Substitutions in a minibinder against quinol monooxygenase YgiN

The target is quinol monooxygenase YgiN from Streptosporangiales: MSAGESGPPSRVCRALVWQAGPVIAIIRYSVPEERAAAFLEDAEGILDLFAAQPGYVRGRVARAVDEPGLWALVSEWEGAGFYRRALSAARMAMYPLMTLMINEPTAFEEVYPADG

The starting binder has 70 residues: MLFRIEVKENGEEMEFIITDEQLKAFFSYFDPDVILDYAEENGIEVEDIIPLIEENGVLDLVDFKITRIQ

This is the structural model for those sequences.
Amino acid sequence: MSAGESGPPSRVCRALVWQAGPVIAIIRYSVPEERAAAFLEDAEGILDLFAAQPGYVRGRVARAVDEPGLWALVSEWEGAGFYRRALSAARMAMYPLMTLMINEPTAFEEVYPADG
Amino acid sequence: MLFRIEVKENGEEMEFIITDEQLKAFFSYFDPDVILDYAEENGIEVEDIIPLIEENGVLDLVDFKITRIQ
């Protein structure tokens, strides 16, 4: 068993030196039409879990205007650490949607508008 | 290639089937502690675990099991 360090920031320091900015998370899904209603219910549940987490700002479920079946679960966070912890907290609700998830980066640091 | 993921956590059980690309995303976004511990105990990187599962057909960590099924 890990020496109790499984909770501490094992690899966070390596990832990035930037610490401050708000984060926009965009999780993309390829959703067949027949699964859209069930997907929406699941996505709403995930956003409910996210909304209970520290640092949550807001969330939305969106569909691509010009690409059938492309959906996005969009959320905003006060920082990347908040988003990562929210993913962990919601993981059991998110696992069933992995079959639809598009493997692209999801977390984006907000660079405009500029900080202060 | 397809993998069956079986998870038991907090009295909940579930399974789902994902592709190898989705398995990479799974490790990248959720980074389960049991996978990290397994990698450390075996002296390998987490990204090297997928080839091992492809070769061995299964990784069974009691509450977390990954099986190659296609």
């Amino acid at each position: 068993m890990s020496a109790g360090e499984s909770g501490p920031p094992s690899r966070v320091c390596r990832a990035l030196v930037w610490q401050a900015g708000p984060v926009i998370a965009i999780i993309r899904y390829s959703v067949p039409e027949e699964r859209a209603a069930a997907f929406l219910e699941d996505a709403e549940g995930i956003l409910d879990l996210f909304a209970a987490q520290p640092g949550y700002v807001r969330g939305r479920v969106a569909r691509a205007v010009d690409e059938p079946g492309l959906w996005a679960l969009v959320s905003e966070w006060e920082g990347a650490g908040f988003y990562r912890r929210a993913l962990s907290a919601a993981r059991m609700a998110m696992y069933p949607l992995m079959t639809l998830m598009i493997n692209e980066p999801t977390a984006f640091e907000e660079v405009y508008p500029a900080d202060g | 290639m397809l993998f069956r993921i079986e998870v038991k956590e907090n009295g909940e059980e579930m399974e789902f089937i994902i592709t190898d690309e989705q398995l990479k995303a799974f490790f990248s976004y959720f980074d389960p502690d049991v996978i990290l511990d397994y990698a450390e105990e075996n002296g390998i990187e987490v990204e090297d675990i997928i080839p091992l599962i492809e070769e061995n057909g299964v990784l069974d960590l009691v509450d977390f099991k990954i099986t190659r099924i296609q």

All structures and binding outcomes here are computed predictions, not measurements.

Candidate 1 combines E9->D, E12->M and I18->E. In the starting binder, E9 forms a salt bridge with target R91 and lies against M92, E12 grazes target M92, and I18 touches target M98. With these in place, the binder is predicted to underperform its parent, the best design so far. No reliable pose emerges, but shortening the bridging acid and putting a charge beside a methionine are both plausible costs.

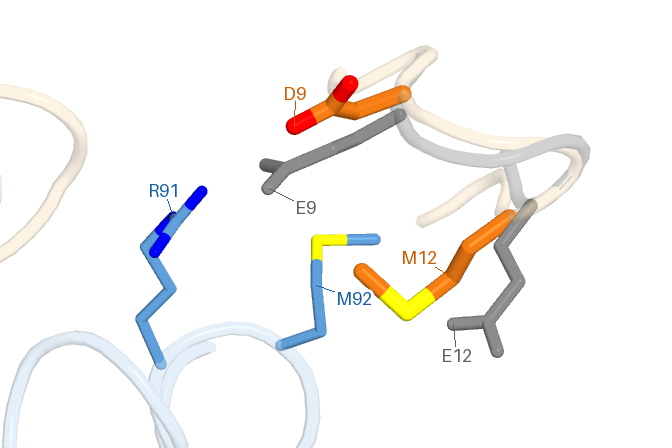
E9->D and E12->M laid onto the parent's pose near target R91 and M92, with old side chains gray, new ones orange and target residues blue. In every panel, a dashed line is a polar contact in that particular model; the text follows the consensus of the predictions, so the two can differ.

Candidate 2 makes E45->F at a loop position with no stable target contact. This binder is predicted to grip the target about as well as the parent. The phenylalanine finds no partner either, and is not kept.

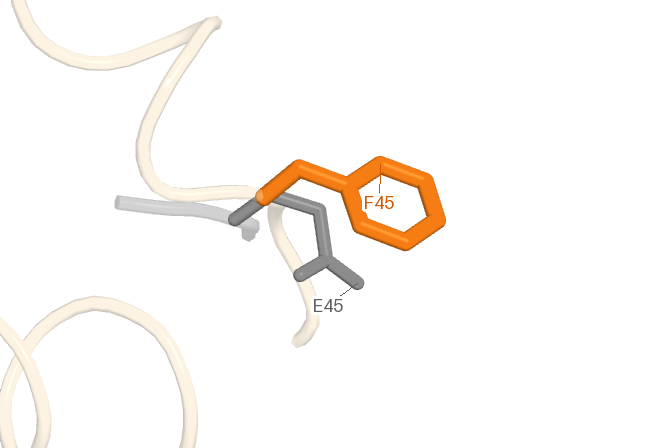
E45->F, with no target residue close enough to draw.

Candidate 3 makes L36->E in helix 2, where the leucine does not engage the target. The variant is predicted to preserve affinity. The glutamate also makes no lasting contact, binder F30 loses its contact with target R91, and the parent stays.

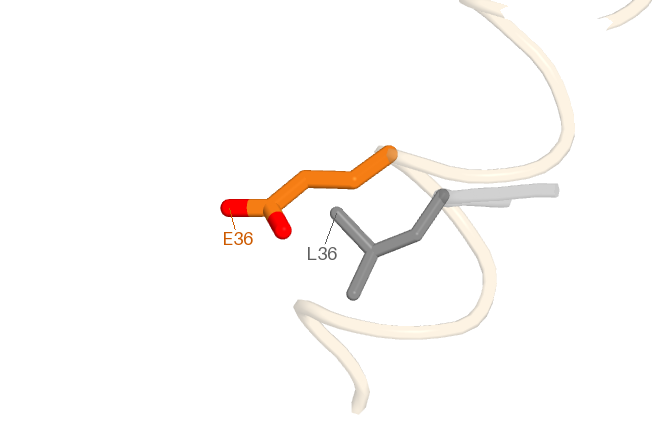
L36->E, with the parent laid onto the new pose and no target residue in range.

Candidate 4 makes F16->L in strand 2, where the ring rests on target Y95 and M98. Neither parent nor variant is the better predicted binder, so the parent stays. Leucine reaches the same residues, suggesting that a smaller hydrophobic side chain suffices, although binder I18 loses touch with target M98.

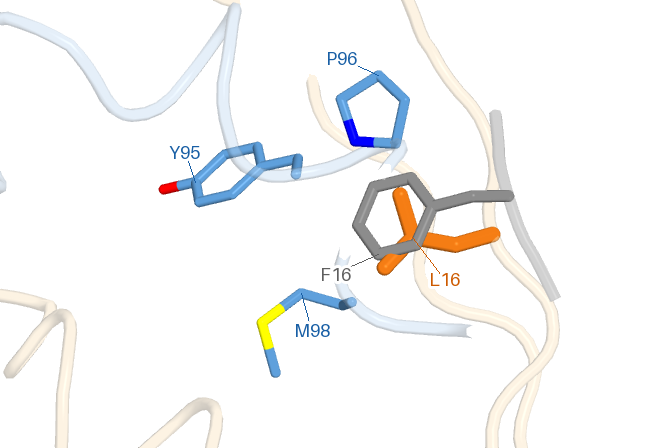
F16->L beside target Y95, P96 and M98.

Candidate 5 makes E12->R at a strand 2 position that only brushes target M92. Predicted binding is essentially unaffected. Arginine is just as peripheral, which may be why reversing the charge matters little, and it is not kept.

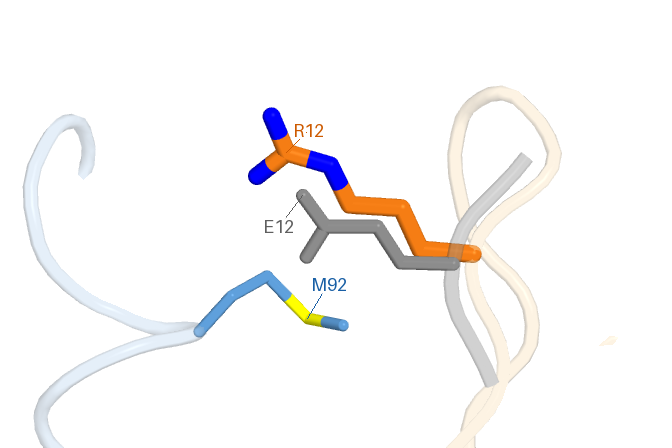
E12->R beside target M92.

Candidate 6 combines F30->L, D31->V and E45->F. Binder F30, in helix 1, sits against target L87, R91, M94, Y95 and M98, while the two loop residues have no stable contacts. With these in place, the binder is predicted to far outperform the parent, and replaces it. L30 keeps all those partners except L87 and adds a backbone hydrogen bond to target Y95. V31 grazes target R91 and Y95, F45 stays clear, and binder A25 gains target M101. The smaller leucine may let the helix settle closer, but the gain cannot be assigned to one substitution.

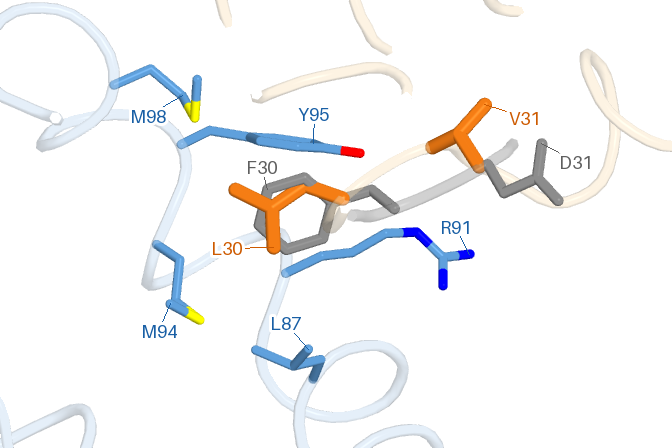
F30->L and D31->V with target L87, R91, M94, Y95 and M98.

Candidate 7 makes Q22->H in helix 1, where glutamine touches target M98 and T99 and hydrogen-bonds to the T99 backbone. This binder is predicted to grip the target less well. Histidine keeps those contacts, but binder E21 loses its hydrogen bond to target N103, so the stiffer ring may alter how the helix sits.

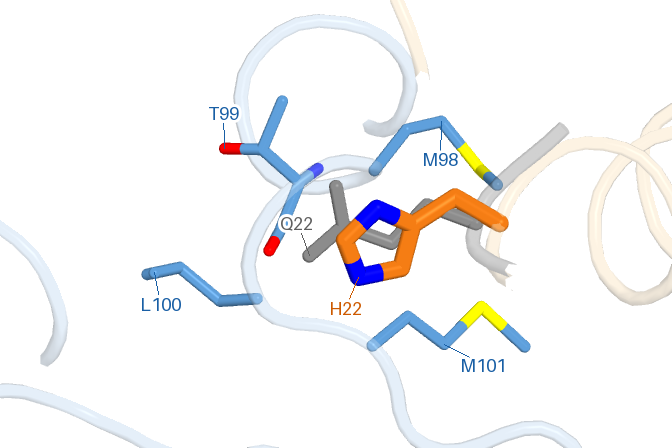
Q22->H beside target M98, T99, L100 and M101.

Candidate 8 combines E9->V, A25->Y and P32->D. Binder E9 pairs with target R91, A25 lies against target M101 and N103, and P32 skims target R91 and Y95. Of the two designs, the parent is by far the better predicted binder. The variant cannot be placed with confidence. Tyrosine may not fit where alanine does, and valine cannot form the salt bridge, though neither effect is isolated.

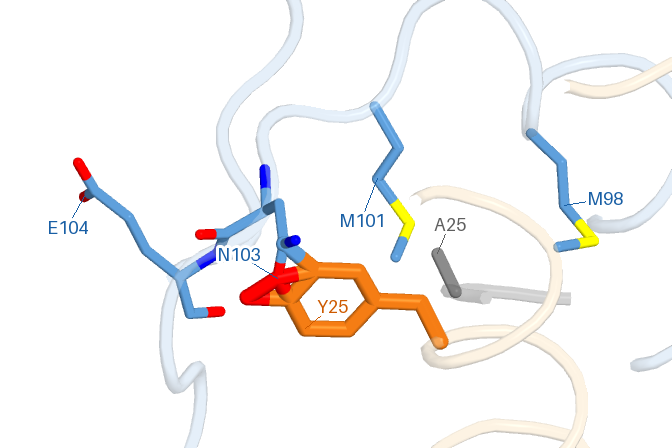
A25->Y among target M98, M101, N103 and E104.

Candidate 9 combines E9->D, I18->V and V31->L. In the parent, E9 bridges to target R91, I18 touches target M98 and T99, and V31 grazes target R91 and Y95. Predicted binding suffers greatly. D9 retains the salt bridge, but V18 no longer reaches T99, L31 has no stable contact, and binder Y29 loses its hydrogen bond to the target E104 backbone. Small changes in side-chain length appear to disturb the wider fit.

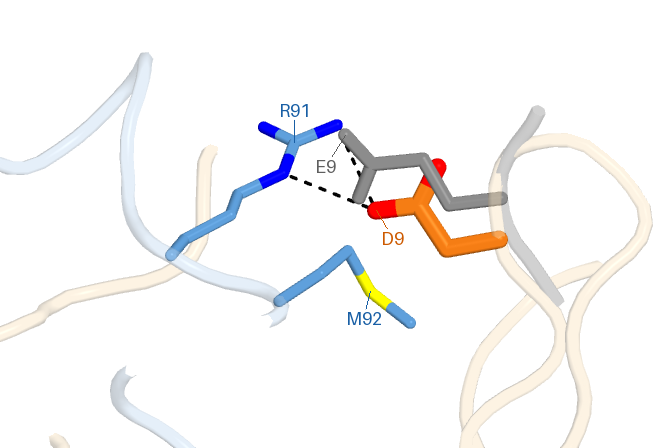
E9->D beside target R91 and M92.

Candidate 10 combines E9->V, M14->R and I50->F. Binder E9 pairs with target R91, M14 in strand 2 covers target M92, Y95 and P96, and I50 in helix 3 is off the interface. With these in place, the binder is predicted to fall far below the parent. The pose shifts, V9 and R14 touch only M92, and F50 stays clear. Losing the salt bridge and placing a charge over a hydrophobic patch may both contribute.

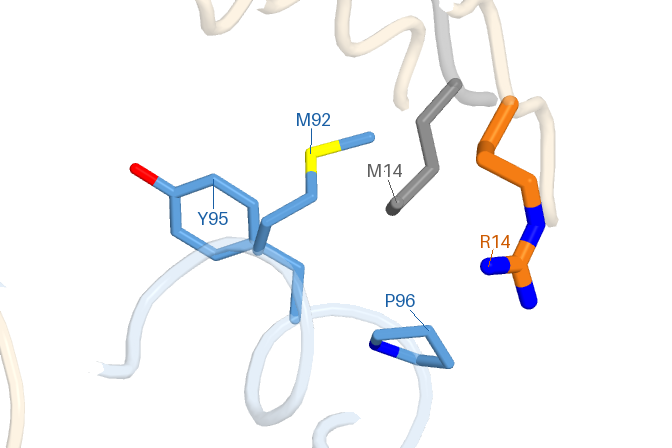
M14->R beside target M92, Y95 and P96.

Candidate 11 makes L36->E in the current parent, where the leucine has no stable target contact. This binder is predicted to grip the target better and becomes the parent. E36 forms a salt bridge with target R84, the likely source of the gain. That bridge is absent in candidate 3, so the substitutions from candidate 6 seem to bring it within reach.

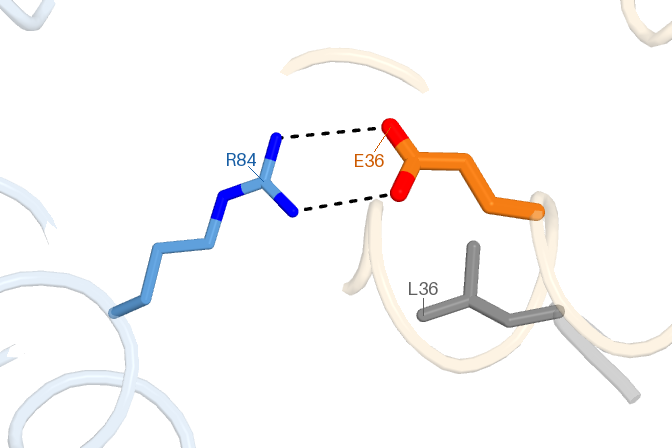
L36->E near target R84, with the parent laid onto the new pose.

Candidate 12 combines I18->V, Q22->H and E36->K. Binder I18 touches target M98 and T99, Q22 bonds to the T99 backbone, and E36 pairs with target R84. The variant is predicted to lower affinity sharply. H22 keeps its bond, but V18 loses T99 and K36 has no partner. Lysine probably suits the neighborhood of an arginine poorly, although Q22->H is also unfavorable alone in candidate 7.

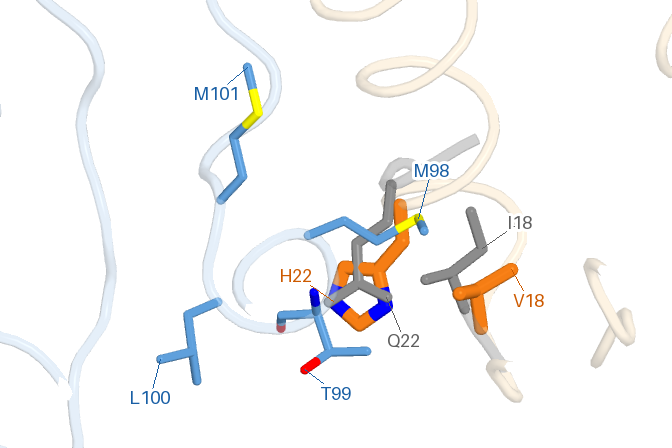
Q22->H and I18->V with target M98, T99, L100 and M101.

Candidate 13 makes F27->T at a helix 1 position with no lasting target contact. Of the two designs, the variant is the better predicted binder, and it becomes the parent. Threonine does not engage the target either, though binder A25 regains a contact with target M101 lost in candidate 11. The effect is presumably indirect, and the contacts do not fully explain it.

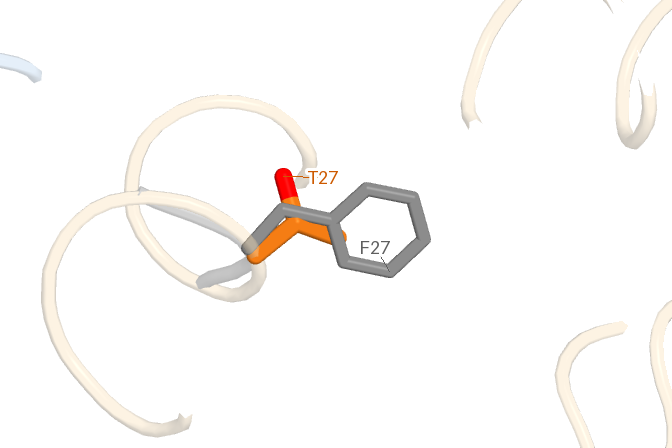
F27->T, with no target residue close enough to draw.

Candidate 14 makes I53->V in helix 3, off the interface. Predicted binding is about the same. Valine likewise stays clear of the target, the loss of one carbon seems tolerated, and the parent stays.

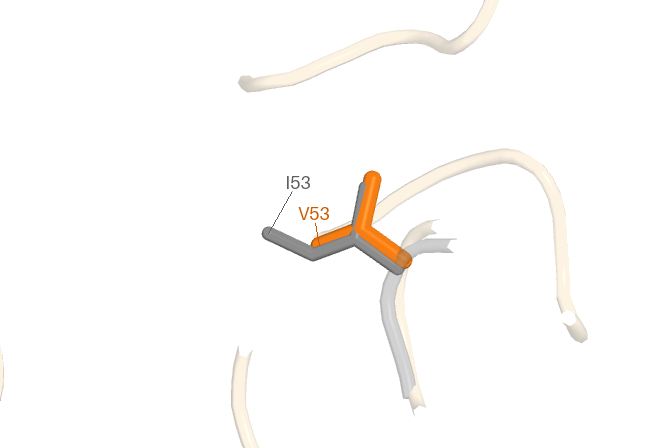
I53->V, with the parent laid onto the new pose and no target residue in range.

Candidate 15 combines E21->A, P32->K and E36->D. Binder E21 hydrogen-bonds to target N103, while P32 rests on target R84 and E36 pairs with it. With these in place, the binder is predicted to underperform the parent. A21 only brushes N103, and neither K32 nor D36 holds R84. Aspartate keeps the charge but may be too short for the bridge, or the new lysine may repel the arginine.

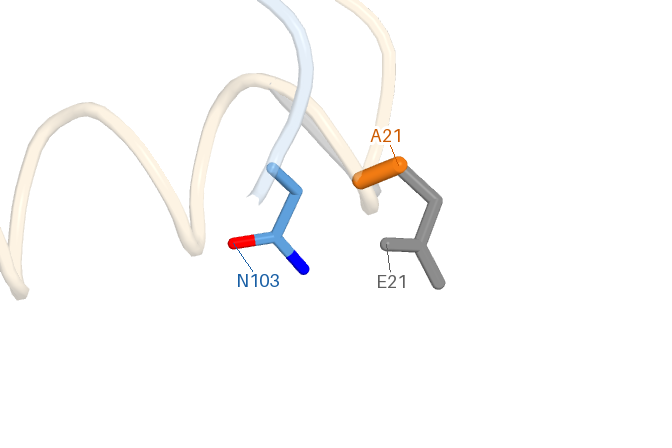
E21->A beside target N103.

Candidate 16 combines A25->E, Y29->D and D63->V. Binder A25 fits against target M101 and N103, Y29 lies along target E104, P105 and T106, and loop residue D63 forms a salt bridge with target R91. This binder is predicted to grip the target far worse. It has no dependable pose. Plausible causes are crowding at position 25, an acid replacing the ring beside E104, and the missing bridge.

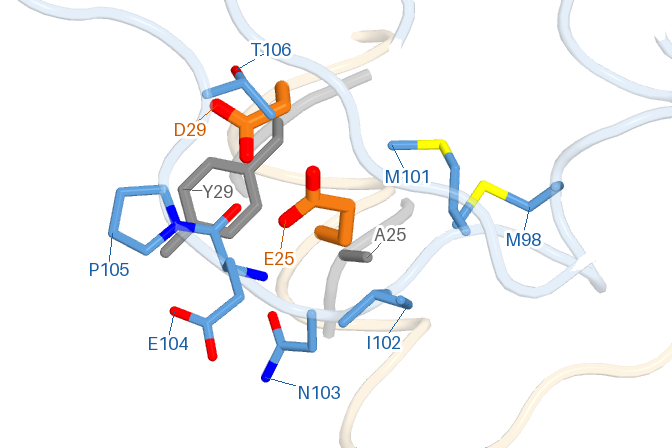
A25->E and Y29->D with target M98 and M101 through T106.

Candidate 17 makes F26->K in helix 1, where the ring meets target Y95 and M98. The variant is predicted to lower affinity greatly. No reliable pose is found, probably because this hydrophobic site offers nothing to compensate a buried charge.

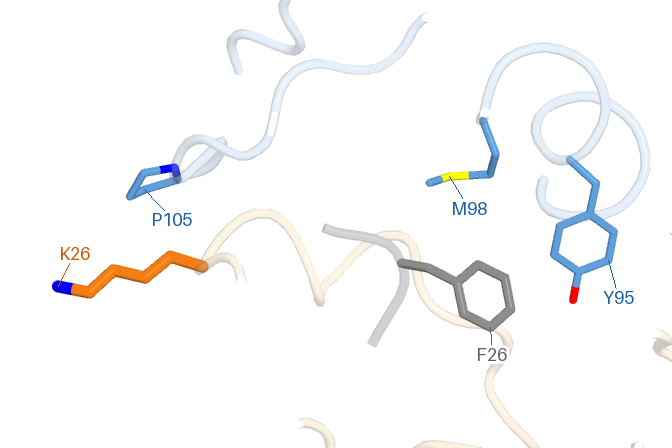
F26->K laid onto the parent's pose near target Y95, M98 and P105.

Candidate 18 makes V31->L at the loop position that lightly touches target R91 and Y95. Predicted binding suffers heavily. Yet leucine contacts both more fully, and binder D33 gains a salt bridge with target R84, so the contacts do not explain the loss. The same substitution may also contribute to the outcome of candidate 9.

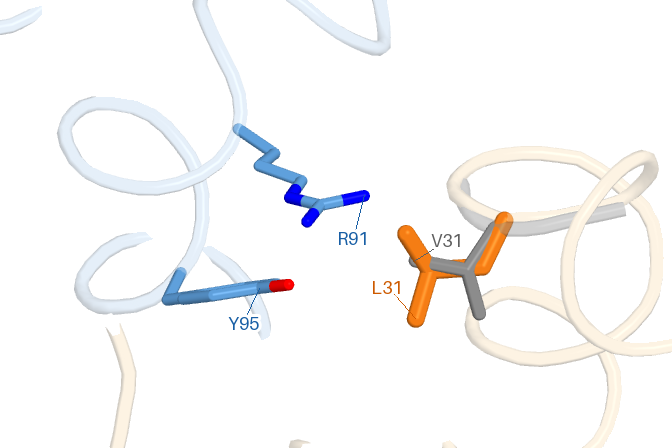
V31->L near target R91 and Y95, with the parent laid onto the new pose.

The best design is candidate 13, which carries F27->T, F30->L, D31->V, L36->E and E45->F and is predicted to bind far better than the start: MLFRIEVKENGEEMEFIITDEQLKAFTSYLVPDVIEDYAEENGIFVEDIIPLIEENGVLDLVDFKITRIQ

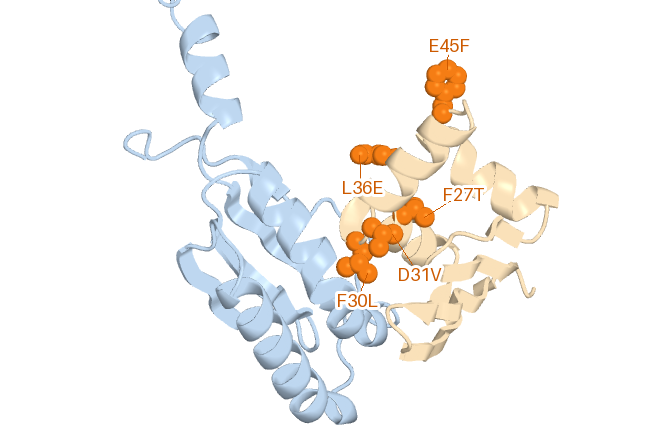
The final complex, with the target pale blue, the binder pale orange and side chains that differ from the start as orange spheres.

The predictions favor a hydrophobic binder face of V7, M14, F16, I18, F26 and L30 over target M92, M94, Y95, P96 and M98, with leucine tolerated at 16 in the starting design. Along the target loop from T99 to T106, they favor hydrogen-bonding E21 and Q22, a small residue at 25 and aromatic Y29. Acidic binder residues meet the target's arginines, with E9 and D63 at R91 and E36 at R84. The E36 gain appears only after L30, V31 and F45 arrive as a set, and threonine at 27 helps without direct contact.

The predictions disfavor lysine at binder position 26, leucine at 31 and histidine at 22, each on its own. Less certainly, since the evidence comes from combined substitutions, they disfavor charge at 14, 18 or 29, bulk at 25, a shorter side chain at 18, and shortening or removing the acids that face the arginines.